# Tuning a nanobody against Endonuclease III

The target is Endonuclease III, a DNA repair enzyme, and the binder is a 122-residue nanobody.

Target sequence: MPIEIDEVIERLKEEYTDKKTAVMEVSENKDPFMVLISCILSLRTKDEVTAQAAKRLFELAKTPREMLDLDLEEIERAIYPVGFYRKKASQIKEISRELIERYNSKVPDELDELLKLKGVGRKTANIVITIGYGKPGIAVDTHVHRISNRLGLVKTKSPEETELALREILPDKYWIILNDLLVMHGQTICTPISPKCSICPITAYCERVGVDRWR

Starting design: QVQLQESGGGLVQAGGSLRLSCAASGTTLSLYIVGWYRQAPGKEREFVATIYWNGGTYYADSVKGRFTISRDNAKNTVYLQMNSLKPEDTAVYYCAVLGLYSFGGVLRVLYWGQGTQVTVSS

Predicted complex (target, then binder):
Amino acid sequence: MPIEIDEVIERLKEEYTDKKTAVMEVSENKDPFMVLISCILSLRTKDEVTAQAAKRLFELAKTPREMLDLDLEEIERAIYPVGFYRKKASQIKEISRELIERYNSKVPDELDELLKLKGVGRKTANIVITIGYGKPGIAVDTHVHRISNRLGLVKTKSPEETELALREILPDKYWIILNDLLVMHGQTICTPISPKCSICPITAYCERVGVDRWR
Amino acid sequence: QVQLQESGGGLVQAGGSLRLSCAASGTTLSLYIVGWYRQAPGKEREFVATIYWNGGTYYADSVKGRFTISRDNAKNTVYLQMNSLKPEDTAVYYCAVLGLYSFGGVLRVLYWGQGTQVTVSS
């Protein structure tokens, strides 16, 4: 590993200690089924919309059986206006049926089994593993993918390839915190267009791969 | 196999004090936001306090000025000092490791502890 990952982590921690997120009531509910469904609802959908949709849906159904027993239209109304809500409603019912028929109404706790569920990708599966089951995992989104490549930490073409590469090179103690820090970094400093490299706390460790212009 | 083990609970008279500890294995607490939550019988689990990477702290209104969260990174342990205890503080207290790694823009619990009972008699 050519980058001093310990130092990168420490500098990012210092930068993002002053960027408070809402310390919301942690509502929750680590029920893996509810985590899985919430993650599906969140895909390509704003966080506030997802939160309200999840709340409405879980007032109607909290288990695979209850979810399967809802009419498709009931699910659609509950989750509207999440992005692709008709497709997501159908997906949710099919996943519920698969869980009942193949998994004894329990969400699998292994990545490979989660990936067999209709439309469940690696990001969703890693979130279920980590939040639902408390196992190590790394859910790579576009921020983590972009920044990991810009740093020169990996050389990859997709978030999925980046996840696999990071799993190989990072100590697993860093998987969650690096993900969290890079999401915050990508939203504030290392943005998709014209990243703010002049104020970047980790610029000394960054190869700026693919970065033609910065501020 | 992250494990969080709370200790320090027990029975105490109103006005008294307790110090809860949360010791972790399988993870390094200094890499996370860590919180305390509590659950009284028949009620939902509620937020008590959090401590951030930088030592920044936040408290529920019901405990501000009475409770203090702190961290000892060398011992991989987080504490909750509870002073001026009231009967309404009676609950099982849970340590939690939190991440921003969630959908919906809120902190999500990655790991829960097993809980420790605090009972405040009047």
């Amino acid at each position: 590993m050519p980058i001093e990952i310990d130092e990168v982590i420490e500098r990012l921690k210092e930068e993002y200690t002053d960027k408070k997120t809402a310390v919301m009531e942690v509502s929750e509910n680590k029920d893996p089924f509810m985590v899985l469904i919430s993650c599906i609802l969140s895909l390509r959908t704003k966080d506030e919309v997802t939160a309200q949709a999840a709340k409405r849906l879980f007032e109607l159904a909290k288990t695979p059986r209850e979810m399967l027993d809802l009419d498709l239209e009931e699910i659609e109304r509950a989750i509207y206006p999440v992005g692709f809500y008709r497709k997501k409603a159908s997906q949710i019912k099919e996943i519920s049926r698969e869980l009942i028929e193949r998994y004894n109404s329990k969400v699998p706790d292994e990545l490979d089994e989660l990936l067999k569920l209709k439309g469940v990708g690696r990001k969703t599966a890693n979130i279920v593993i980590t939040i639902g089951y408390g196992k190590p995992g790394i859910a790579v989104d576009t921020h983590v993918h972009r920044i990991s490549n810009r740093l020169g930490l990996v050389k990859t073409k997709s978030p999925e390839e980046t996840e696999l590469a990071l799993r190989e090179i990072l100590p697993d103690k860093y998987w969650i915190i690096l993900n969290d820090l890079l999401v915050m970094h990508g939203q504030t400093i290392c943005t998709p267009i014209s990243p703010k490299c002049s104020i970047c706390p980790i610029t000394a460790y960054c190869e700026r791969v693919g970065v033609d212009r910065w501020r | 196999q992250v494990q969080l083990q709370e200790s320090g609970g027990g029975l105490v008279q109103a006005g008294g004090s307790l110090r809860l500890s949360c010791a972790a294995s399988g993870t390094t607490l200094s890499l996370y936001i860590v919180g305390w939550y509590r659950q009284a019988p028949g009620k939902e689990r509620e937020f008590v306090a959090t401590i951030y990477w930088n030592g920044g702290t936040y408290y529920a209104d019901s405990v501000k000025g009475r409770f203090t969260i702190s961290r000892d990174n060398a011992k991989n342990t987080v504490y909750l000092q509870m002073n001026s205890l009231k009967p309404e503080d009676t609950a099982v207290y849970y340590c939690a490791v939190l991440g921003l790694y969630s959908f919906g823009g809120v902190l999500r619990v990655l790991y829960w502890g097993q809980g420790t009972q605090v009972t405040v008699s009047s």

The nanobody leans heavily on CDR3, where F103 nestles against target C39, S42 and I127, and L110 meets target K30 and I176. In CDR1, L31 rests on target K173 and Y174. CDR2 reaches target K13, K20, T21 and V23, while framework aromatics cover target V23, V26 and K30.

Numbering is sequential along each chain, with no antibody scheme, and all mutations are in the binder. Each variant is built on the best design so far, called the template, and compared with it. All structures and effects come from computational predictions, not measurements.

## 1. R108→Q

Problem: What happens when this CDR3 arginine becomes a neutral glutamine?

Solution: R108→Q is predicted to bind much more tightly and becomes the template. Glutamine keeps the contact with target I131 and adds a hydrogen bond to target S27. Neighbouring binder L107 also pairs its backbone with S27, so the shorter side chain may let the loop settle closer.

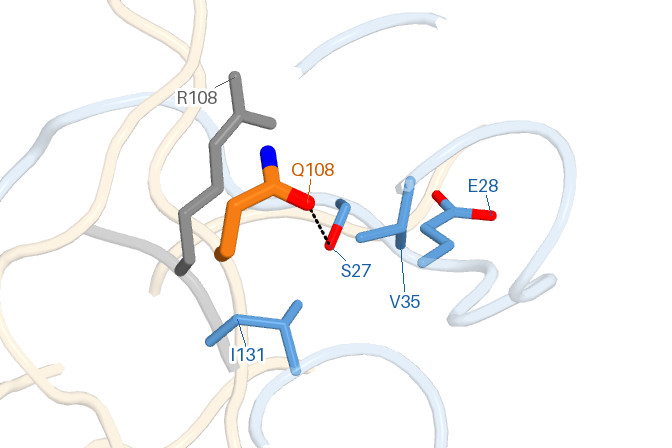
R108→Q near target S27 and I131, with the old side chain gray, the new one orange and target residues blue. In every panel, a dashed line is a polar contact in that particular model; the text goes by what most predictions agree on, which may be fewer bonds.

## 2. L100→N + V106→R

Problem: How does CDR3 respond to trading two hydrophobic residues for polar ones?

Solution: L100→N + V106→R gives a predicted gain, and both carry forward. Leucine lay against target D180 and M184; asparagine keeps the backbone hydrogen bond to D180 and adds a bond to target T130. Valine touched target V26 and S27, whereas arginine only grazes E25. Binder Y101 also gains contacts, but neither mutation can be credited alone.

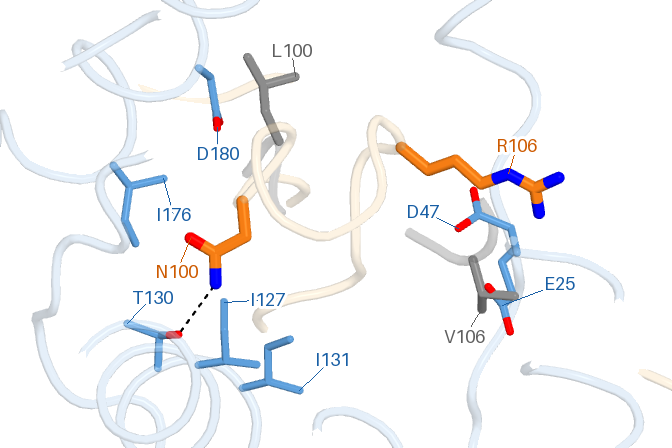
L100→N + V106→R near target E25, T130 and D180, with the old binder laid onto the new pose.

## 3. L110→T

Problem: What does a smaller, more polar residue do late in CDR3?

Solution: L110→T brings a large predicted loss. Leucine's contact with target I176 and its backbone hydrogen bond to target K30 give way to glancing contacts. Threonine is probably too short to fill this partly hydrophobic site.

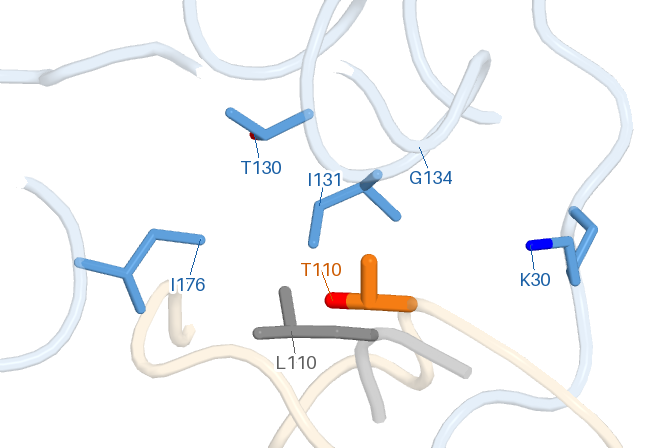
L110→T among target K30, T130, I131 and I176.

## 4. N54→A + L98→F

Problem: What comes of trimming CDR2 while enlarging the base of CDR3?

Solution: The predicted effect of N54→A + L98→F is strongly negative. In the template, N54 touches target E14 and L98 has no consistent target partner. The variant cannot be placed reliably, so contacts cannot explain the loss.

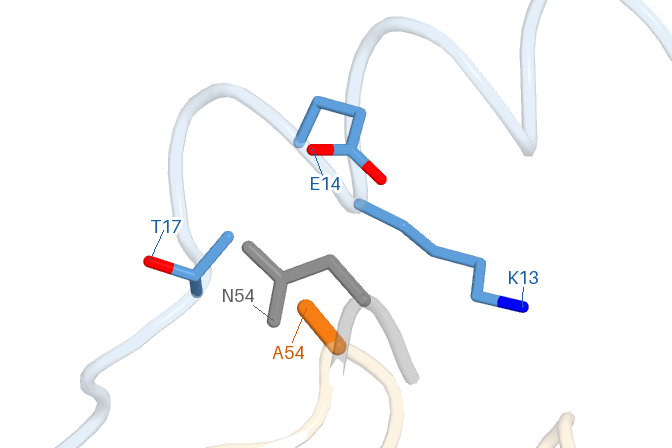
N54→A beside target K13, E14 and T17.

## 5. L31→G + G56→V

Problem: What if CDR1 gains a glycine and CDR2 gives one up?

Solution: L31→G + G56→V is predicted to bind far more weakly. Glycine removes the side chain lying on target K173, Y174 and I177, while valine adds bulk near target T17. Either could matter, but the variant's placement is too uncertain to tell.

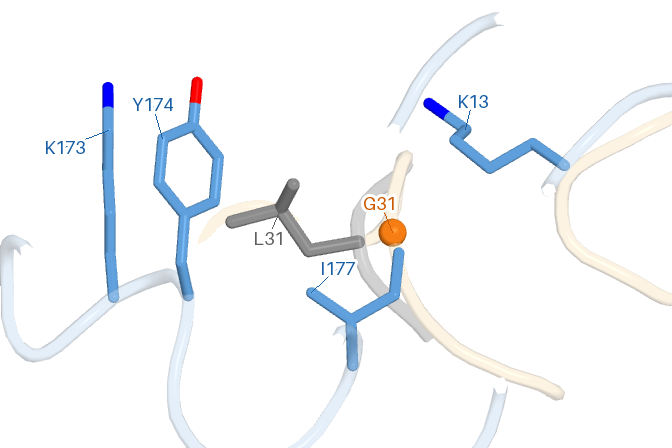
L31→G near target K173, Y174 and I177, with the variant laid onto the earlier pose.

## 6. W53→F

Problem: How does a smaller aromatic ring fare in CDR2?

Solution: W53→F is predicted to stabilize the complex and joins the template. Phenylalanine retains target K13, I177 and L181 and exchanges M184 for Y16, suggesting a better fit between these helices. Binder N100 also rearranges, losing its bond to target T130 and bonding to D180 through its side chain.

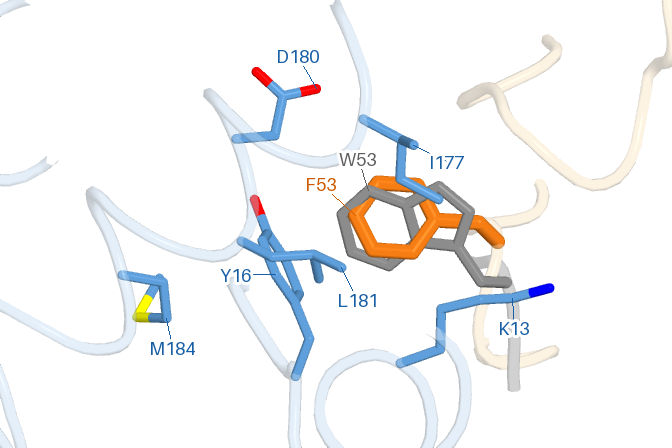
W53→F among target K13, Y16, I177 and L181.

## 7. N54→Y

Problem: What does an aromatic residue do next door?

Solution: N54→Y produces a large predicted loss. Asparagine hydrogen-bonds to the backbone of target Y16. Tyrosine instead bonds to target E10 and lies along K13, E14 and T17, and the binder shifts. The new contacts may come at the cost of the overall fit.

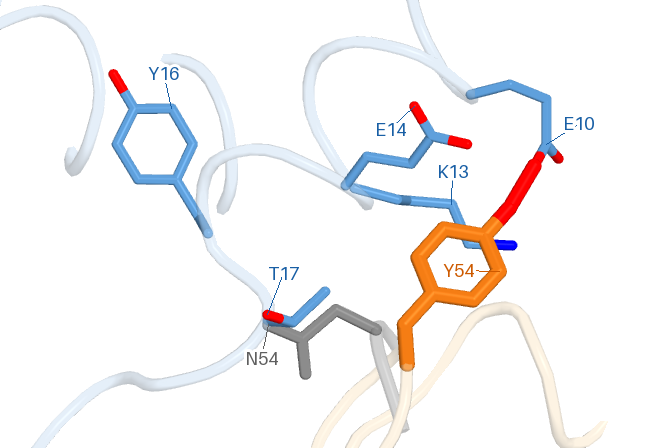
N54→Y beside target E10, K13, E14, Y16 and T17.

## 8. S102→W + V109→M

Problem: How do two larger hydrophobic residues affect CDR3?

Solution: S102→W + V109→M is predicted to destabilize the complex greatly. Serine only brushed target M24, while tryptophan reaches target I127. Methionine still touches target V26 but lacks valine's backbone hydrogen bond to K30. Binder R45, N100 and R106 lose hydrogen bonds too, so the bulk may disturb the loop's seating.

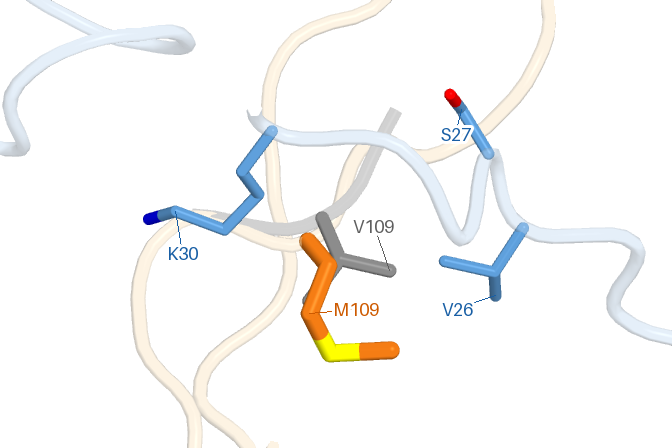
V109→M beside target V26, S27 and K30.

## 9. L98→F

Problem: What does phenylalanine at the base of CDR3 do by itself?

Solution: L98→F is predicted to bind more weakly. The ring presses against target V26, which leucine hardly reached, so the contacts do not explain the loss.

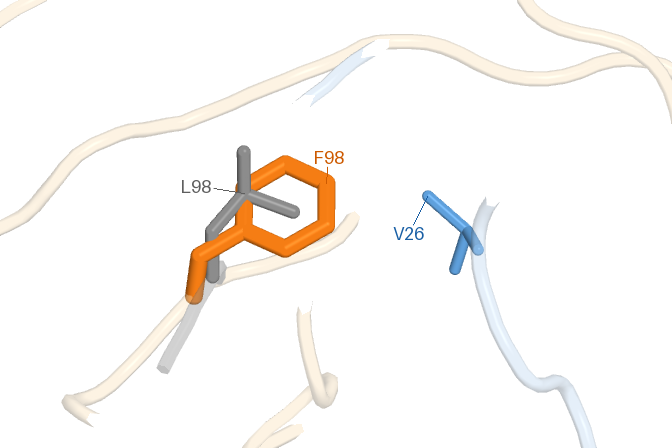
L98→F next to target V26.

## 10. S102→V + G105→Y

Problem: What if two small residues flanking binder F103 grow?

Solution: For S102→V + G105→Y, the predicted effect is strongly negative. Valine finds target A139, while tyrosine swaps glycine's faint contacts with target M24, E25 and D47 for a faint one with S38. Binder N100 and R106 again lose hydrogen bonds, perhaps because the turn needs small residues.

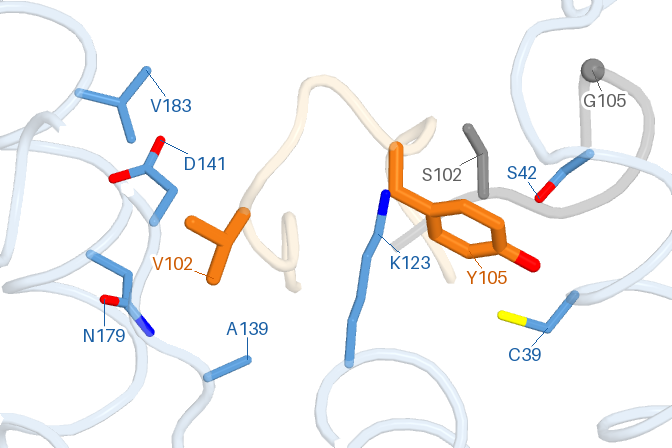
S102→V + G105→Y near target C39, S42 and A139, with the old binder laid onto the new pose.

## 11. L98→W + V109→W

Problem: How do two tryptophans fare around target V26?

Solution: L98→W + V109→W is predicted to bind much more weakly. Both original residues lie near target V26, and V109 also bonds to target K30 through its backbone. Crowding is plausible, but no dependable arrangement emerges to confirm it.

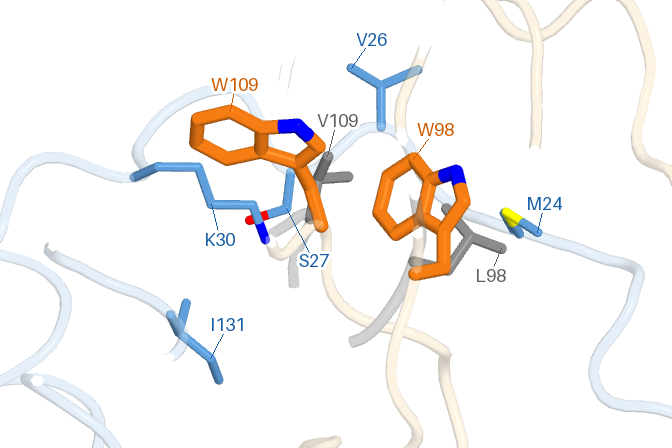
L98→W + V109→W near target M24, V26 and K30.

## 12. R106→Y

Problem: What changes when a ring replaces this CDR3 charge?

Solution: R106→Y gives a predicted loss. In the current template, arginine forms a salt bridge with target E25 and a hydrogen bond to the backbone of target V26. Tyrosine covers the same residues but makes neither interaction, which likely explains the difference.

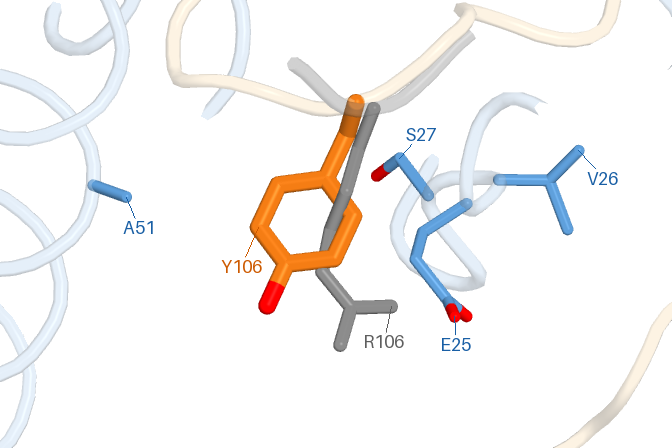
R106→Y beside target E25, V26 and S27.

## 13. F103→Y + R106→Y

Problem: What if that mutation is paired with a second tyrosine?

Solution: F103→Y + R106→Y is predicted to bind far more weakly. Arginine's polar interactions vanish again, and ring 103 trades target S42 for I131. Since R106→Y alone costs less, the added hydroxyl probably suits the site around target C39 and I127 poorly.

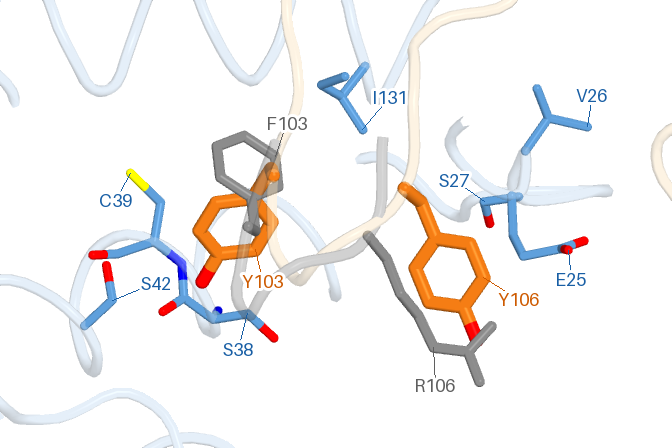
F103→Y + R106→Y near target E25, S38, C39 and I131.

## 14. L31→N + L98→F

Problem: How does a polar CDR1 residue combine with phenylalanine at 98?

Solution: A large predicted loss follows L31→N + L98→F. Asparagine bonds to target K13 and keeps I177 but gives up K173 and Y174, while F98 again meets target V26. The loss exceeds that of L98→F alone, suggesting that L31's hydrophobic contacts matter.

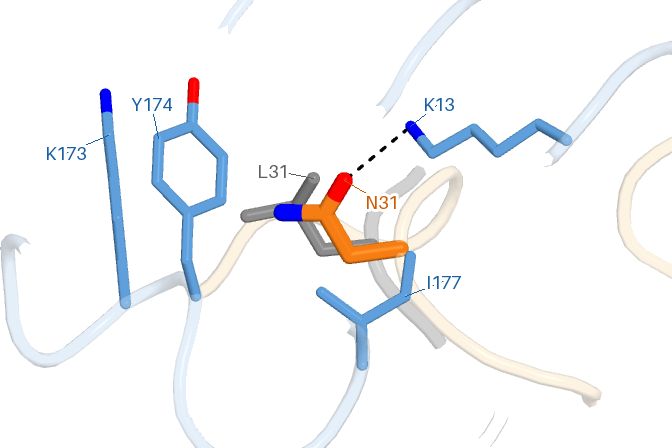
L31→N among target K13, K173, Y174 and I177.

## 15. Y32→K

Problem: What does a positive charge do in CDR1?

Solution: Y32→K is predicted to destabilize the complex markedly. Tyrosine rests on target I176, whereas lysine only skims it and target K173. Losing a flat hydrophobic surface and bringing like charges together may both contribute.

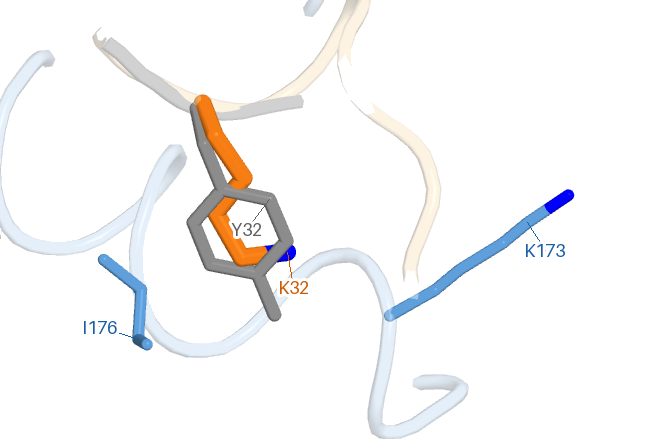
Y32→K beside target K173 and I176.

## 16. Y32→F + Y52→L

Problem: What happens when two tyrosines become purely hydrophobic residues?

Solution: The predicted effect of Y32→F + Y52→L is positive, and both enter the template. F32 preserves the contact with target I176. L52 loses tyrosine's hydrogen bond to the backbone of target D18 and only brushes Y16, D18 and A22. Binder I33 now reaches target Y16, which may compensate, though neither mutation is tested alone.

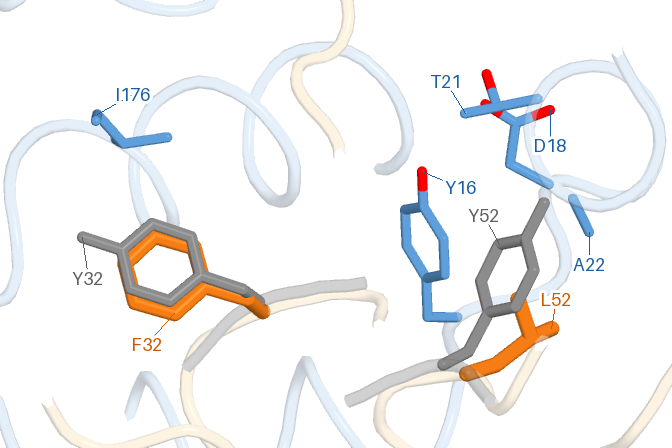
Y32→F + Y52→L near target Y16, D18, A22 and I176.

## 17. F53→H

Problem: How does a more polar ring behave at position 53?

Solution: F53→H leaves predicted binding essentially unchanged, so the template keeps phenylalanine. Histidine holds target K13 and I177 but releases Y16 and L181, suggesting that a compact ring can do without those contacts.

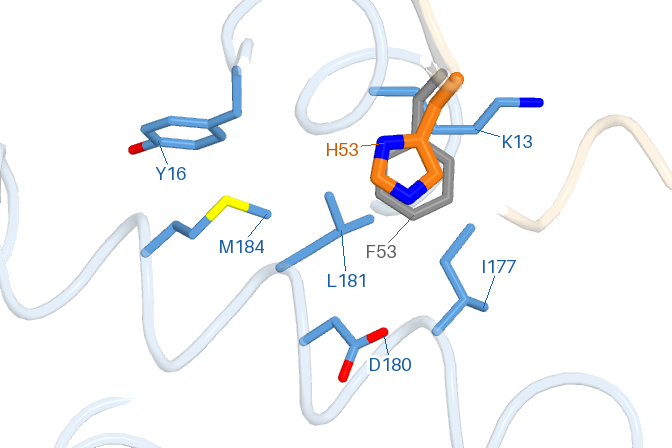
F53→H among target K13, Y16, I177 and L181.

## The resulting design

The best design is variant 16, carrying Y32→F + Y52→L + W53→F + L100→N + V106→R + R108→Q. It is predicted to bind much more tightly than the start, with a confidently modelled interface.

Final sequence: QVQLQESGGGLVQAGGSLRLSCAASGTTLSLFIVGWYRQAPGKEREFVATILFNGGTYYADSVKGRFTISRDNAKNTVYLQMNSLKPEDTAVYYCAVLGNYSFGGRLQVLYWGQGTQVTVSS

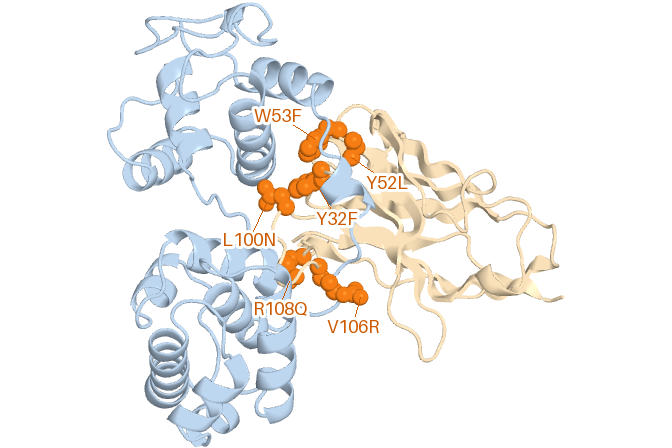
The final complex, with the target pale blue, the binder pale orange and the mutated side chains as orange spheres.

## What this target wants

The predictions favor polar CDR3 residues at three places: glutamine at 108 beside target I131, arginine at 106 along target E25 to S27, and asparagine at 100 facing target D180, although that last mutation is only tested in a pair.

They also favor well-fitted hydrophobic contacts: binder L31, F32 and L110 against the target stretch from K173 to I177, F103 against target C39 and I127, and a compact ring at 53 between target K13 and I177.

Avoid shrinking those leucines, putting lysine at 32 or adding a hydroxyl at 103. Extra bulk at binder 54 and 98 brings predicted losses, as do paired enlargements involving 102, 105 and 109. On this surface, new contacts from a bigger side chain are seldom predicted to repay the hydrogen bonds lost along the way.